The binder covered a surface of the DUF3299 domain-containing protein from Luteolibacter pohnpeiensis that was built largely from loops, with a hydrophobic patch of phenylalanines and prolines lying among acidic and other polar side chains. All structures and binding changes described here were predicted by computation, and none was observed experimentally.

Target sequence: MKMMKITYIMGCLPLLLSNVSAKANDGSVKIVTFKLLGLGSHPDGRPPIYPRSINELAGKKVKITGFVSPYDDPNHMIKLMLTEGAVGCFFCNPPEENGVVLVRFPKNAKPLKWDSDTLTIEGVFHLMGSDKNDDESNGFMYIIDDARVVK

Starting minibinder, 93 residues: PSSEAFNKLVEIIDALKEKLKEEFKELLEAGKATSSERMAYIAAISGMNFMKSQVLPQMSDEELEKMLEEVKDLDPEELQDYFLDYLEKVLNQ

Folding the sequences together gives this model.
Amino acid sequence: MKMMKITYIMGCLPLLLSNVSAKANDGSVKIVTFKLLGLGSHPDGRPPIYPRSINELAGKKVKITGFVSPYDDPNHMIKLMLTEGAVGCFFCNPPEENGVVLVRFPKNAKPLKWDSDTLTIEGVFHLMGSDKNDDESNGFMYIIDDARVVK
Amino acid sequence: PSSEAFNKLVEIIDALKEKLKEEFKELLEAGKATSSERMAYIAAISGMNFMKSQVLPQMSDEELEKMLEEVKDLDPEELQDYFLDYLEKVLNQ
Repeated sequence: MKMMKITYIMGCLPLLLSNVSAKANDGSVKIVTFKLLGLGSHPDGRPPIYPRSINELAGKKVKITGFVSPYDDPNHMIKLMLTEGAVGCFFCNPPEENGVVLVRFPKNAKPLKWDSDTLTIEGVFHLMGSDKNDDESNGFMYIIDDARVVK
Repeated sequence: PSSEAFNKLVEIIDALKEKLKEEFKELLEAGKATSSERMAYIAAISGMNFMKSQVLPQMSDEELEKMLEEVKDLDPEELQDYFLDYLEKVLNQ
């Protein structure tokens, strides 16, 4: 005589509702100032030296306000520079290296017109050398990518 | 305007930018790029972009022809100085 298997369904009802796949979002935006960035240094012939307070920002979303200097076309900026104070002629008298942030908007972003002295920028923070195939990444101590203008 | 002088000045500026880029890459590879040299490079590249996009397009054909005559025999260092001095004059009024 073969034993018969009896299958029963026990009522463990999964409740519900929630399909939330929660990522641990670093949803906080770090406020960055030129005073903080001024703590970075770049000794001649050596890599930049960043304090921990700057290194911890690498790859994170940040927000900064600064004075605008055009890097590409001022009527169609995809790239711009931010500085702590107004710069009359960036091309003639640039500020110190640790006082400049390159801002790069996404490729599909609507280009900006240079019409303000200051902007507040939110985006992904990078330090010099974060992309070896990117000449600008090797030329600037501070870069904000995937940038947008915020209020 | 699209004049012969405009196109030649754009070619001169583009050649200058490539020369500056090559020189800066050599400094980087040698581990000799100072903070001052990085800022000078950034200022020069952004200044040349401004020359092409905002300054040259607003010049008359006569002004472009005069500028071309003034720059045609300059070496890269002299070209850089010429254009950056021109930008300072234009921007500071």

The binder's helix 2 supplied most of the interface, while helix 4 met target Phe91 and Cys92. Each variant was made from the running best, and its substitutions were carried forward only where stated.

## S46L and N92S

Binder Ser46, in helix 2, lay against target Tyr71 and Phe91, while Asn92 in helix 4 had no stable contact. With S46L and N92S, the target was predicted to find the binder a looser partner than the starting design. No reliable binding arrangement emerged, possibly because leucine was too large for the space beside the two rings.

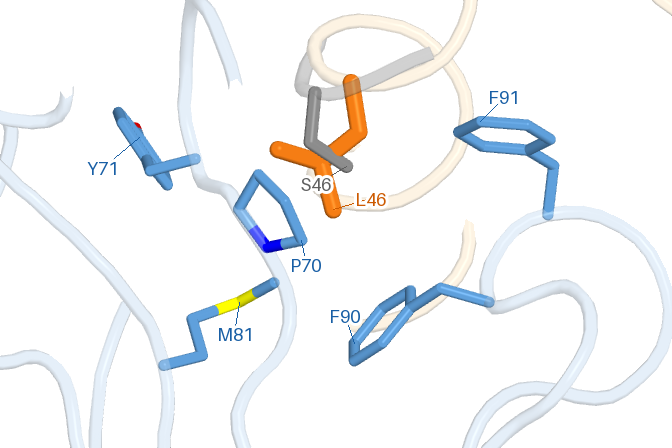
S46L is shown with target Tyr71, Phe90 and Phe91, with the old side chain in gray, the new one in orange and target residues in blue. Here and below, any dashes link polar atoms that lie close in one sampled model; some don't hold up in repeat predictions, and the text doesn't count them.

## R38K and L84T

In helix 2, binder Arg38 formed a salt bridge with target Glu97, touched His42 and Met128, and hydrogen-bonded to the Asn138 backbone. Binder Leu84 touched target Phe91 from helix 4. The predicted outcome for R38K with L84T, against the running best, was a loss.

Lysine kept the salt bridge and hydrogen-bonded to target His42 but lost Met128 and Asn138, while threonine met Cys92 instead of Phe91. Positive charge alone may not have replaced the reach of arginine's broad guanidinium group.

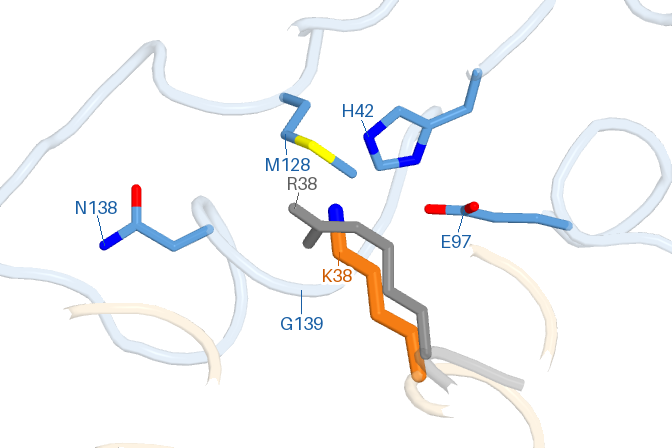
R38K is shown with target His42, Glu97, Met128 and Asn138.

## G31S and S46D

G31S altered a binder loop glycine that grazed target Gly45, and S46D replaced the serine beside target Tyr71 and Phe91. The variant's modelled engagement faded sharply, and the binder could not be placed with confidence. Burying a carboxylate against aromatic rings was a plausible cause, since it would shed water without gaining a countercharge.

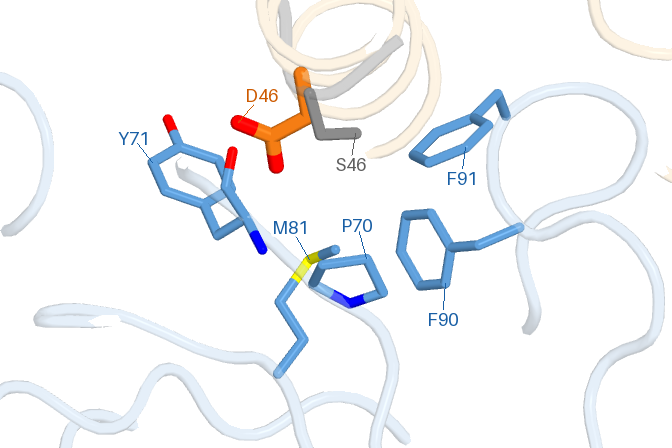
S46D, laid onto the earlier design's pose, is shown with target Tyr71 and Phe91.

## L87V and E88Q

In helix 4, binder Leu87 rested on target Phe91, and binder Glu88 on target Cys92. Introducing L87V and E88Q left the target with an essentially unchanged partner in the prediction. Both new residues kept those contacts, suggesting that neither leucine's full length nor glutamate's charge was essential.

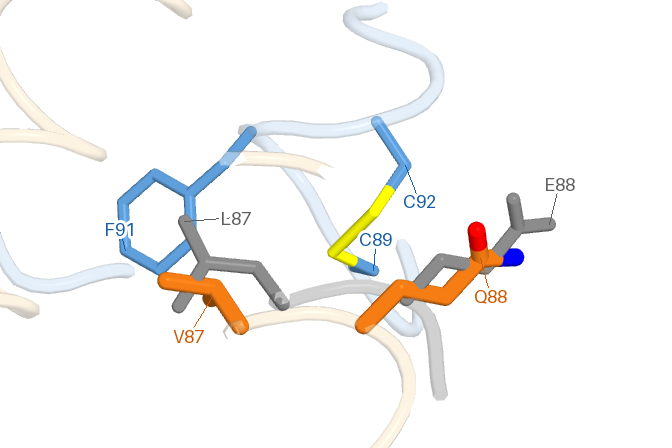
L87V and E88Q are shown with target Cys89, Phe91 and Cys92.

## K25N and R38W

K25N changed a helix 1 residue without a regular partner, and R38W removed the arginine paired with target Glu97. Relative to the running best, the computed outcome was a loss. No dependable pose was found, but tryptophan could not have formed the salt bridge, and its rigid rings may have fitted poorly.

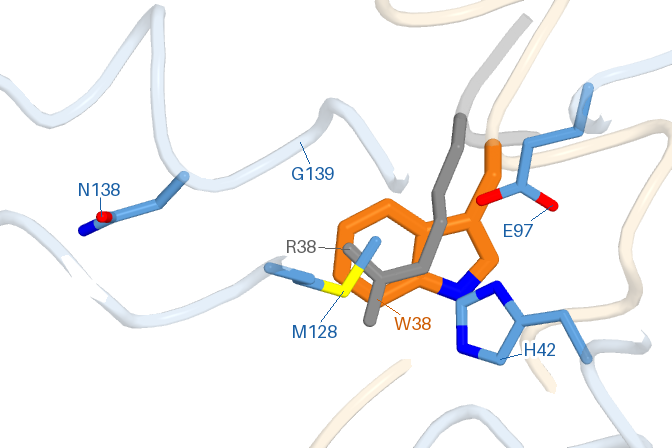
R38W is shown with target His42, Glu97 and Met128.

## F24L and R38Y

Binder Phe24, in helix 1, made no lasting contact, whereas Arg38 linked target His42, Glu97, Met128 and Asn138. With F24L and R38Y, engagement was predicted to weaken. The binder settled differently, with the leucine on target Pro74 and the tyrosine touching Met81 and hydrogen-bonding to the Pro70 backbone. The arginine's polar contacts had perhaps helped set the original orientation.

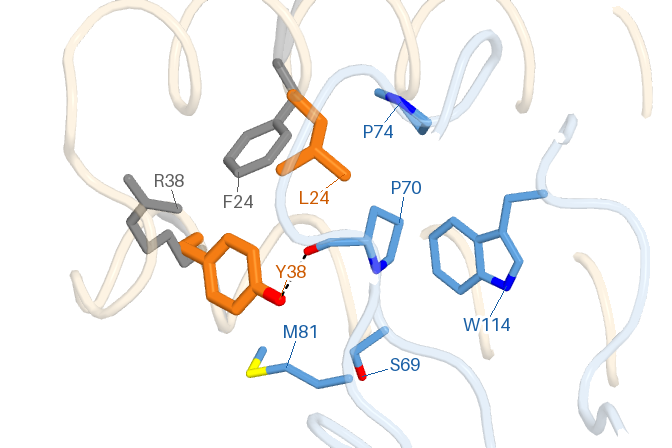
R38Y and F24L are shown with target Pro70, Pro74 and Met81, with the old binder laid onto the new pose.

## L28Y and G47S

Binder Leu28, in helix 1, had no consistent contact, and Gly47 in helix 2 just brushed target Phe91. L28Y with G47S was predicted to give the target a far looser partner. The placement was uncertain, so contacts offered no explanation, although glycine's lack of a side chain may have let the helix approach the ring closely.

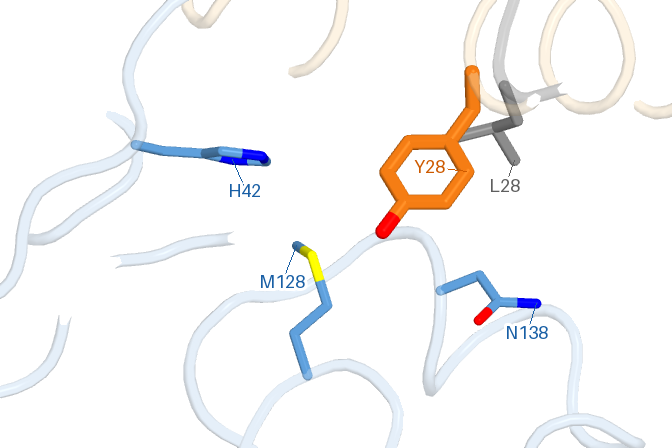
L28Y is shown with target His42, Met128 and Asn138.

## Q54N and Q80N

Q54N shortened a helix 2 side chain resting on target Pro74, and Q80N shortened one in helix 4 with no stable contact. The predicted binding outcome was a gain, and this variant became the running best.

Binder Asn54 stayed on target Pro74, and Asn80 remained without a partner. Elsewhere, binder Asn49, Phe50 and Leu91 gained target Asp72, Trp114 and Cys89, respectively, while binder Met39 and Ala43 left target Phe90. A subtle reseating may have helped, though neither substitution could be credited alone.

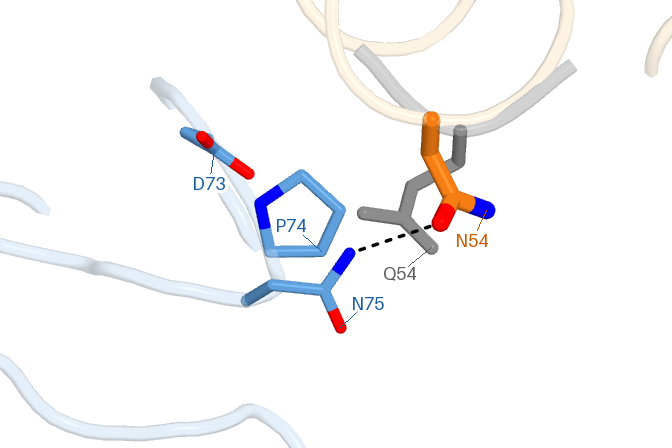
Q54N is shown with target Asp73, Pro74 and Asn75.

## R38F and M39F

R38F replaced the arginine bridging to target Glu97, and M39F replaced its helix 2 neighbour, which lay on target Pro94 and Glu97. Computed engagement fell steeply. Binder Phe38 touched target Glu97, Gly139 and Phe140, and binder Phe39 spread over target Phe90, Val100 and Pro94 through Glu97. This broader packing apparently could not offset the lost polar bonds or the added bulk.

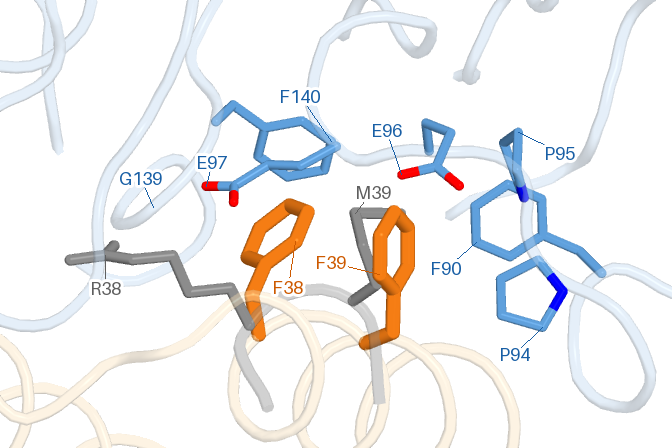
R38F and M39F are shown with target Phe90, Pro94, Glu97 and Phe140.

## K25R and M39F

Binder Lys25 skimmed target Asp135, while binder Met39 lay on target Pro94 and Glu97. With K25R and M39F, the target was expected to find a much looser partner. The new arginine formed a salt bridge with target Asp135 and the phenylalanine added Phe90 and Val100, but binder Ile42 and Ala43 lost target Phe90 and Pro94, respectively. Since binder Arg38 was retained here, the ring itself may have been harmful, displacing its neighbours.

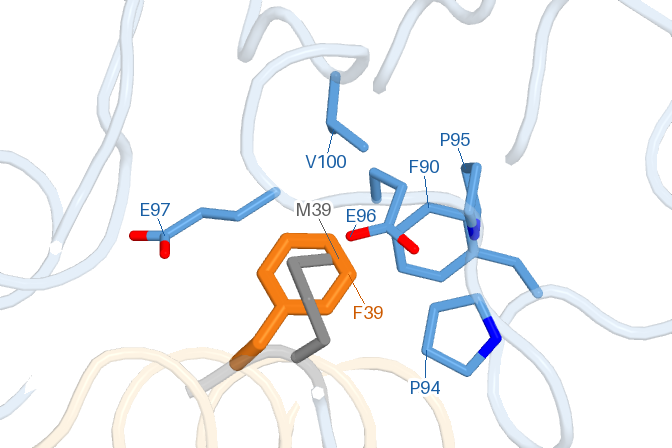
M39F is shown with target Phe90, Pro94, Glu97 and Val100.

## M39L and I42N

M39L changed the same methionine, and I42N replaced a helix 2 isoleucine set against target Phe90 and Phe140. Compared with the running best, the modelled outcome was a loss. Leucine kept target Pro94 and Glu97, while asparagine retained Phe140 and hydrogen-bonded to the Gly139 backbone but lost Phe90. That bond was probably a poor exchange for hydrophobic packing, though leucine's branching may also have mattered.

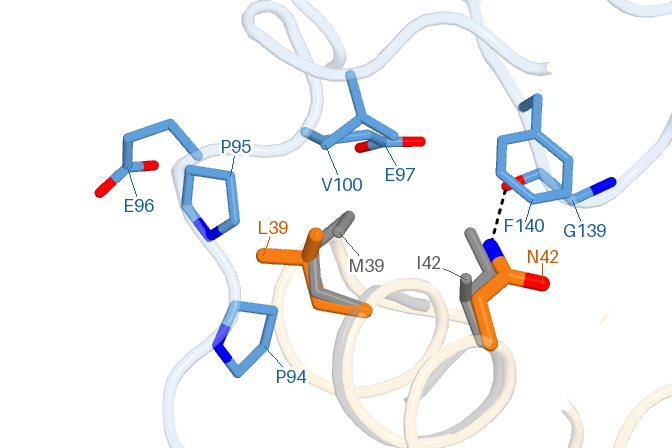
M39L and I42N are shown with target Pro94, Glu97, Gly139 and Phe140.

## S53N and L87I

Binder Ser53 touched target Asp73 from helix 2, and binder Leu87 touched target Phe91. With S53N and L87I, engagement was predicted to intensify, and both substitutions entered the running best.

Asparagine kept target Asp73 and added a hydrogen bond to the Asp72 backbone. Isoleucine stayed on target Phe91, although binder Leu91 left it. The longer amide's reach to the backbone was a likely benefit, but its effect was not separated from that of the isoleucine.

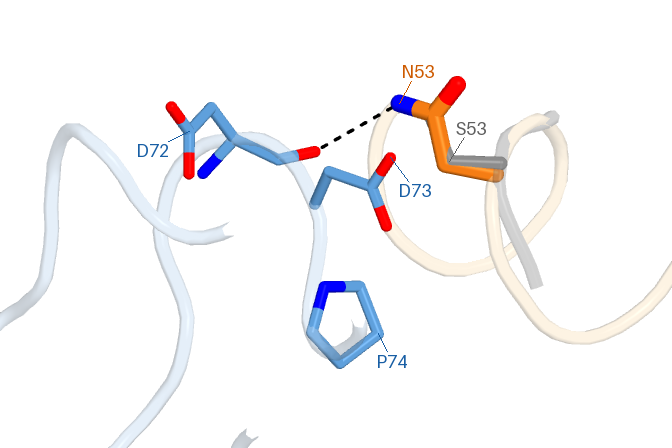
S53N is shown with target Asp72, Asp73 and Pro74.

## G47L and N49Y

In helix 2, binder Gly47 grazed target Phe91, and binder Asn49 hydrogen-bonded to the target Tyr71 backbone and touched Asp72. G47L with N49Y gave the target a looser predicted partner. Leucine reached target Phe91, and tyrosine lay against Tyr71 and Asp72, trading the backbone bond for one to Lys79. Binder Phe50 lost target Pro70 and Trp114, suggesting that the larger residues disturbed the seating of the helix.

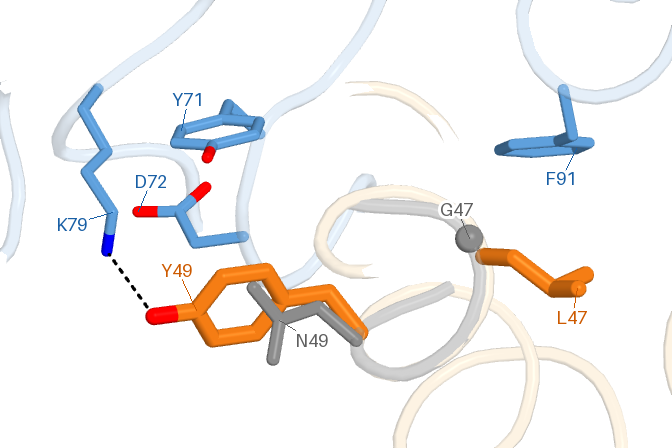
G47L and N49Y are shown with target Tyr71, Asp72, Lys79 and Phe91.

## S46D and L84E

S46D replaced the serine against target Tyr71 and Phe91, and L84E a leucine then only lightly touching target Phe91 and Cys92. The computed outcome was a large loss, with no trustworthy pose. As with the earlier S46D variant, the aromatic patch seemed to tolerate negative charge poorly.

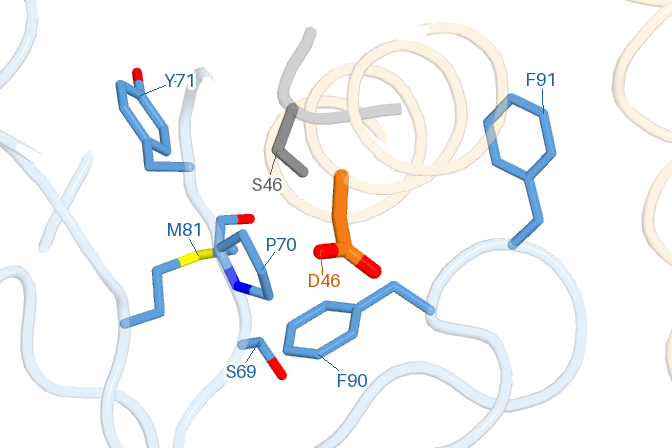
S46D is shown with target Tyr71, Met81, Phe90 and Phe91.

## I42G and G47S

I42G removed the side chain contacting target Phe90 and Phe140, and G47S added one beside target Phe91. Predicted engagement faded greatly. In a different pose, binder Gly42 only skimmed target Val68 through Pro70 and Trp114, while binder Ser47 hydrogen-bonded to the target Gly88 backbone. Losing a hydrophobic anchor, adding a hydroxyl near a ring, or both could have moved the helix.

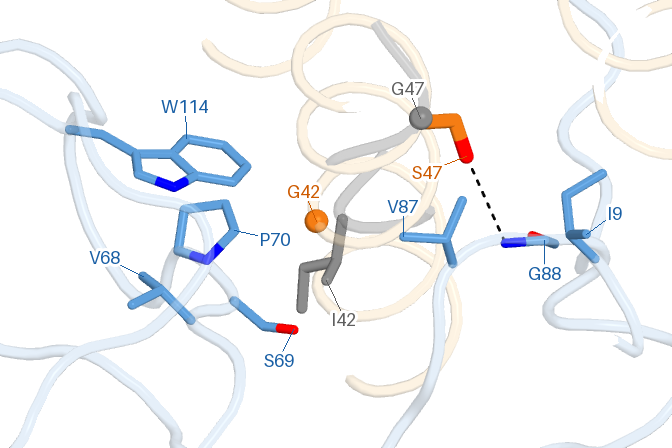
I42G and G47S are shown with target Pro70, Gly88 and Trp114, with the old binder laid onto the new pose.

## R38Q and A43P

In the running best, binder Arg38 hydrogen-bonded to target His42 and touched Glu97, while binder Ala43 sat against target Phe91 and Pro94. R38Q with A43P was modelled as a far looser partner for the target. Glutamine kept the hydrogen bond and proline added target Phe90, so these contacts explained little. The missing charge, or proline's disruption of backbone hydrogen bonding within helix 2, may have been responsible.

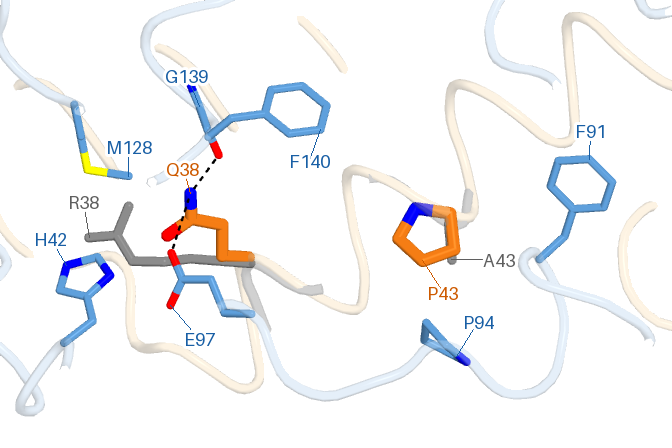
R38Q and A43P are shown with target His42, Phe91, Pro94 and Glu97.

## L28E and N54L

Binder Leu28 had no regular partner, while binder Asn54 touched target Pro74 and hydrogen-bonded to Asn75. For L28E with N54L, the predicted outcome was a gain, and both substitutions were carried forward. The new leucine kept target Pro74 without the hydrogen bond, and glutamate scarcely reached Asn138. A nonpolar side chain may have suited the proline ring better, but the contacts did not clearly account for the gain.

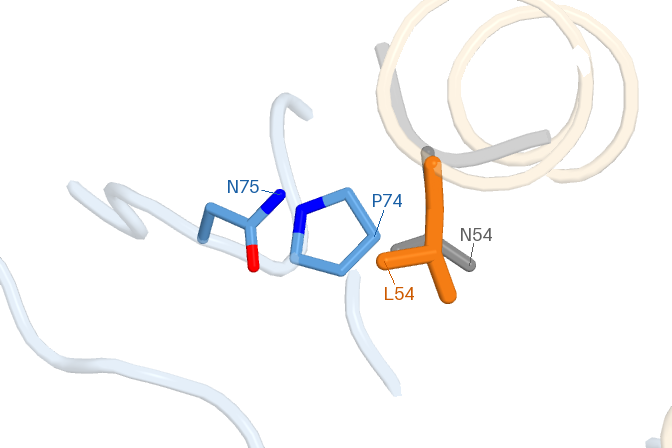
N54L is shown with target Pro74 and Asn75.

## K32L and S46A

K32L changed a binder loop residue lacking stable contacts, and S46A removed the hydroxyl beside target Tyr71 and Phe91. Engagement was predicted to remain about steady, and the running best was retained. Leucine found no partner, while alanine kept both aromatic contacts, implying that small size mattered more here than the hydroxyl.

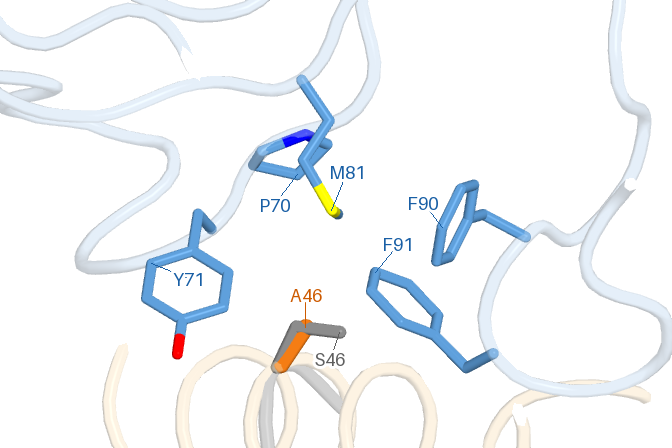
S46A is shown with target Tyr71, Phe90 and Phe91.

## What the predictions favored

The best design overall came from the L28E and N54L variant and was predicted to bind far better than the start, with a confidently modelled interface. Relative to the start, it carried L28E, S53N, Q54L, Q80N and L87I.

Final sequence: PSSEAFNKLVEIIDALKEKLKEEFKELEEAGKATSSERMAYIAAISGMNFMKNLVLPQMSDEELEKMLEEVKDLDPEELNDYFLDYIEKVLNQ

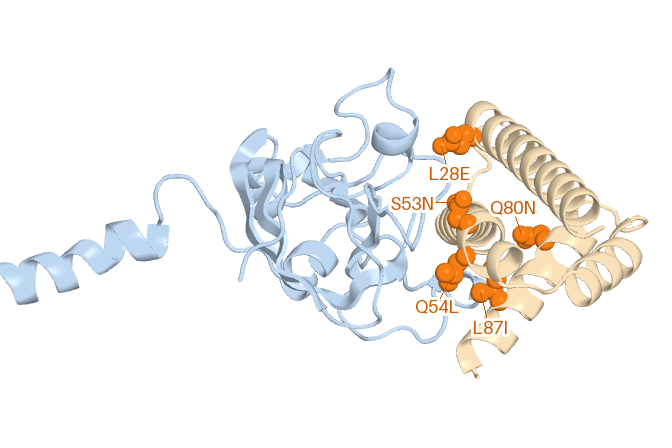
The final complex is shown with the target in pale blue, the binder in pale orange and side chains that differ from the start as orange spheres.

Because substitutions came in pairs, preferences at single positions remained inferences. At the centre, the predictions favored a close, uncharged fit around target Phe90, Phe91 and Phe140. On the binder, this meant hydrophobic Ile42, compact Ala43 and Gly47, and serine or alanine at position 46, supported by aromatic Phe50 and aliphatic residues at 84 and 87.

At one end of helix 2, they favored binder Arg38 facing target His42 and Glu97, with flexible binder Met39 over target Pro94. At the other, they favored asparagines at binder positions 49 and 53, bonded to the target backbone at Tyr71 and Asp72, and binder Leu54 against target Pro74.

The predictions argued against replacing binder Arg38, and against a ring at position 39, loss of the hydrophobic side chain at 42, proline at 43, bulk or negative charge at 46, and added side chains at 47. Extra contacts from larger residues generally brought no predicted benefit when they displaced this close fit.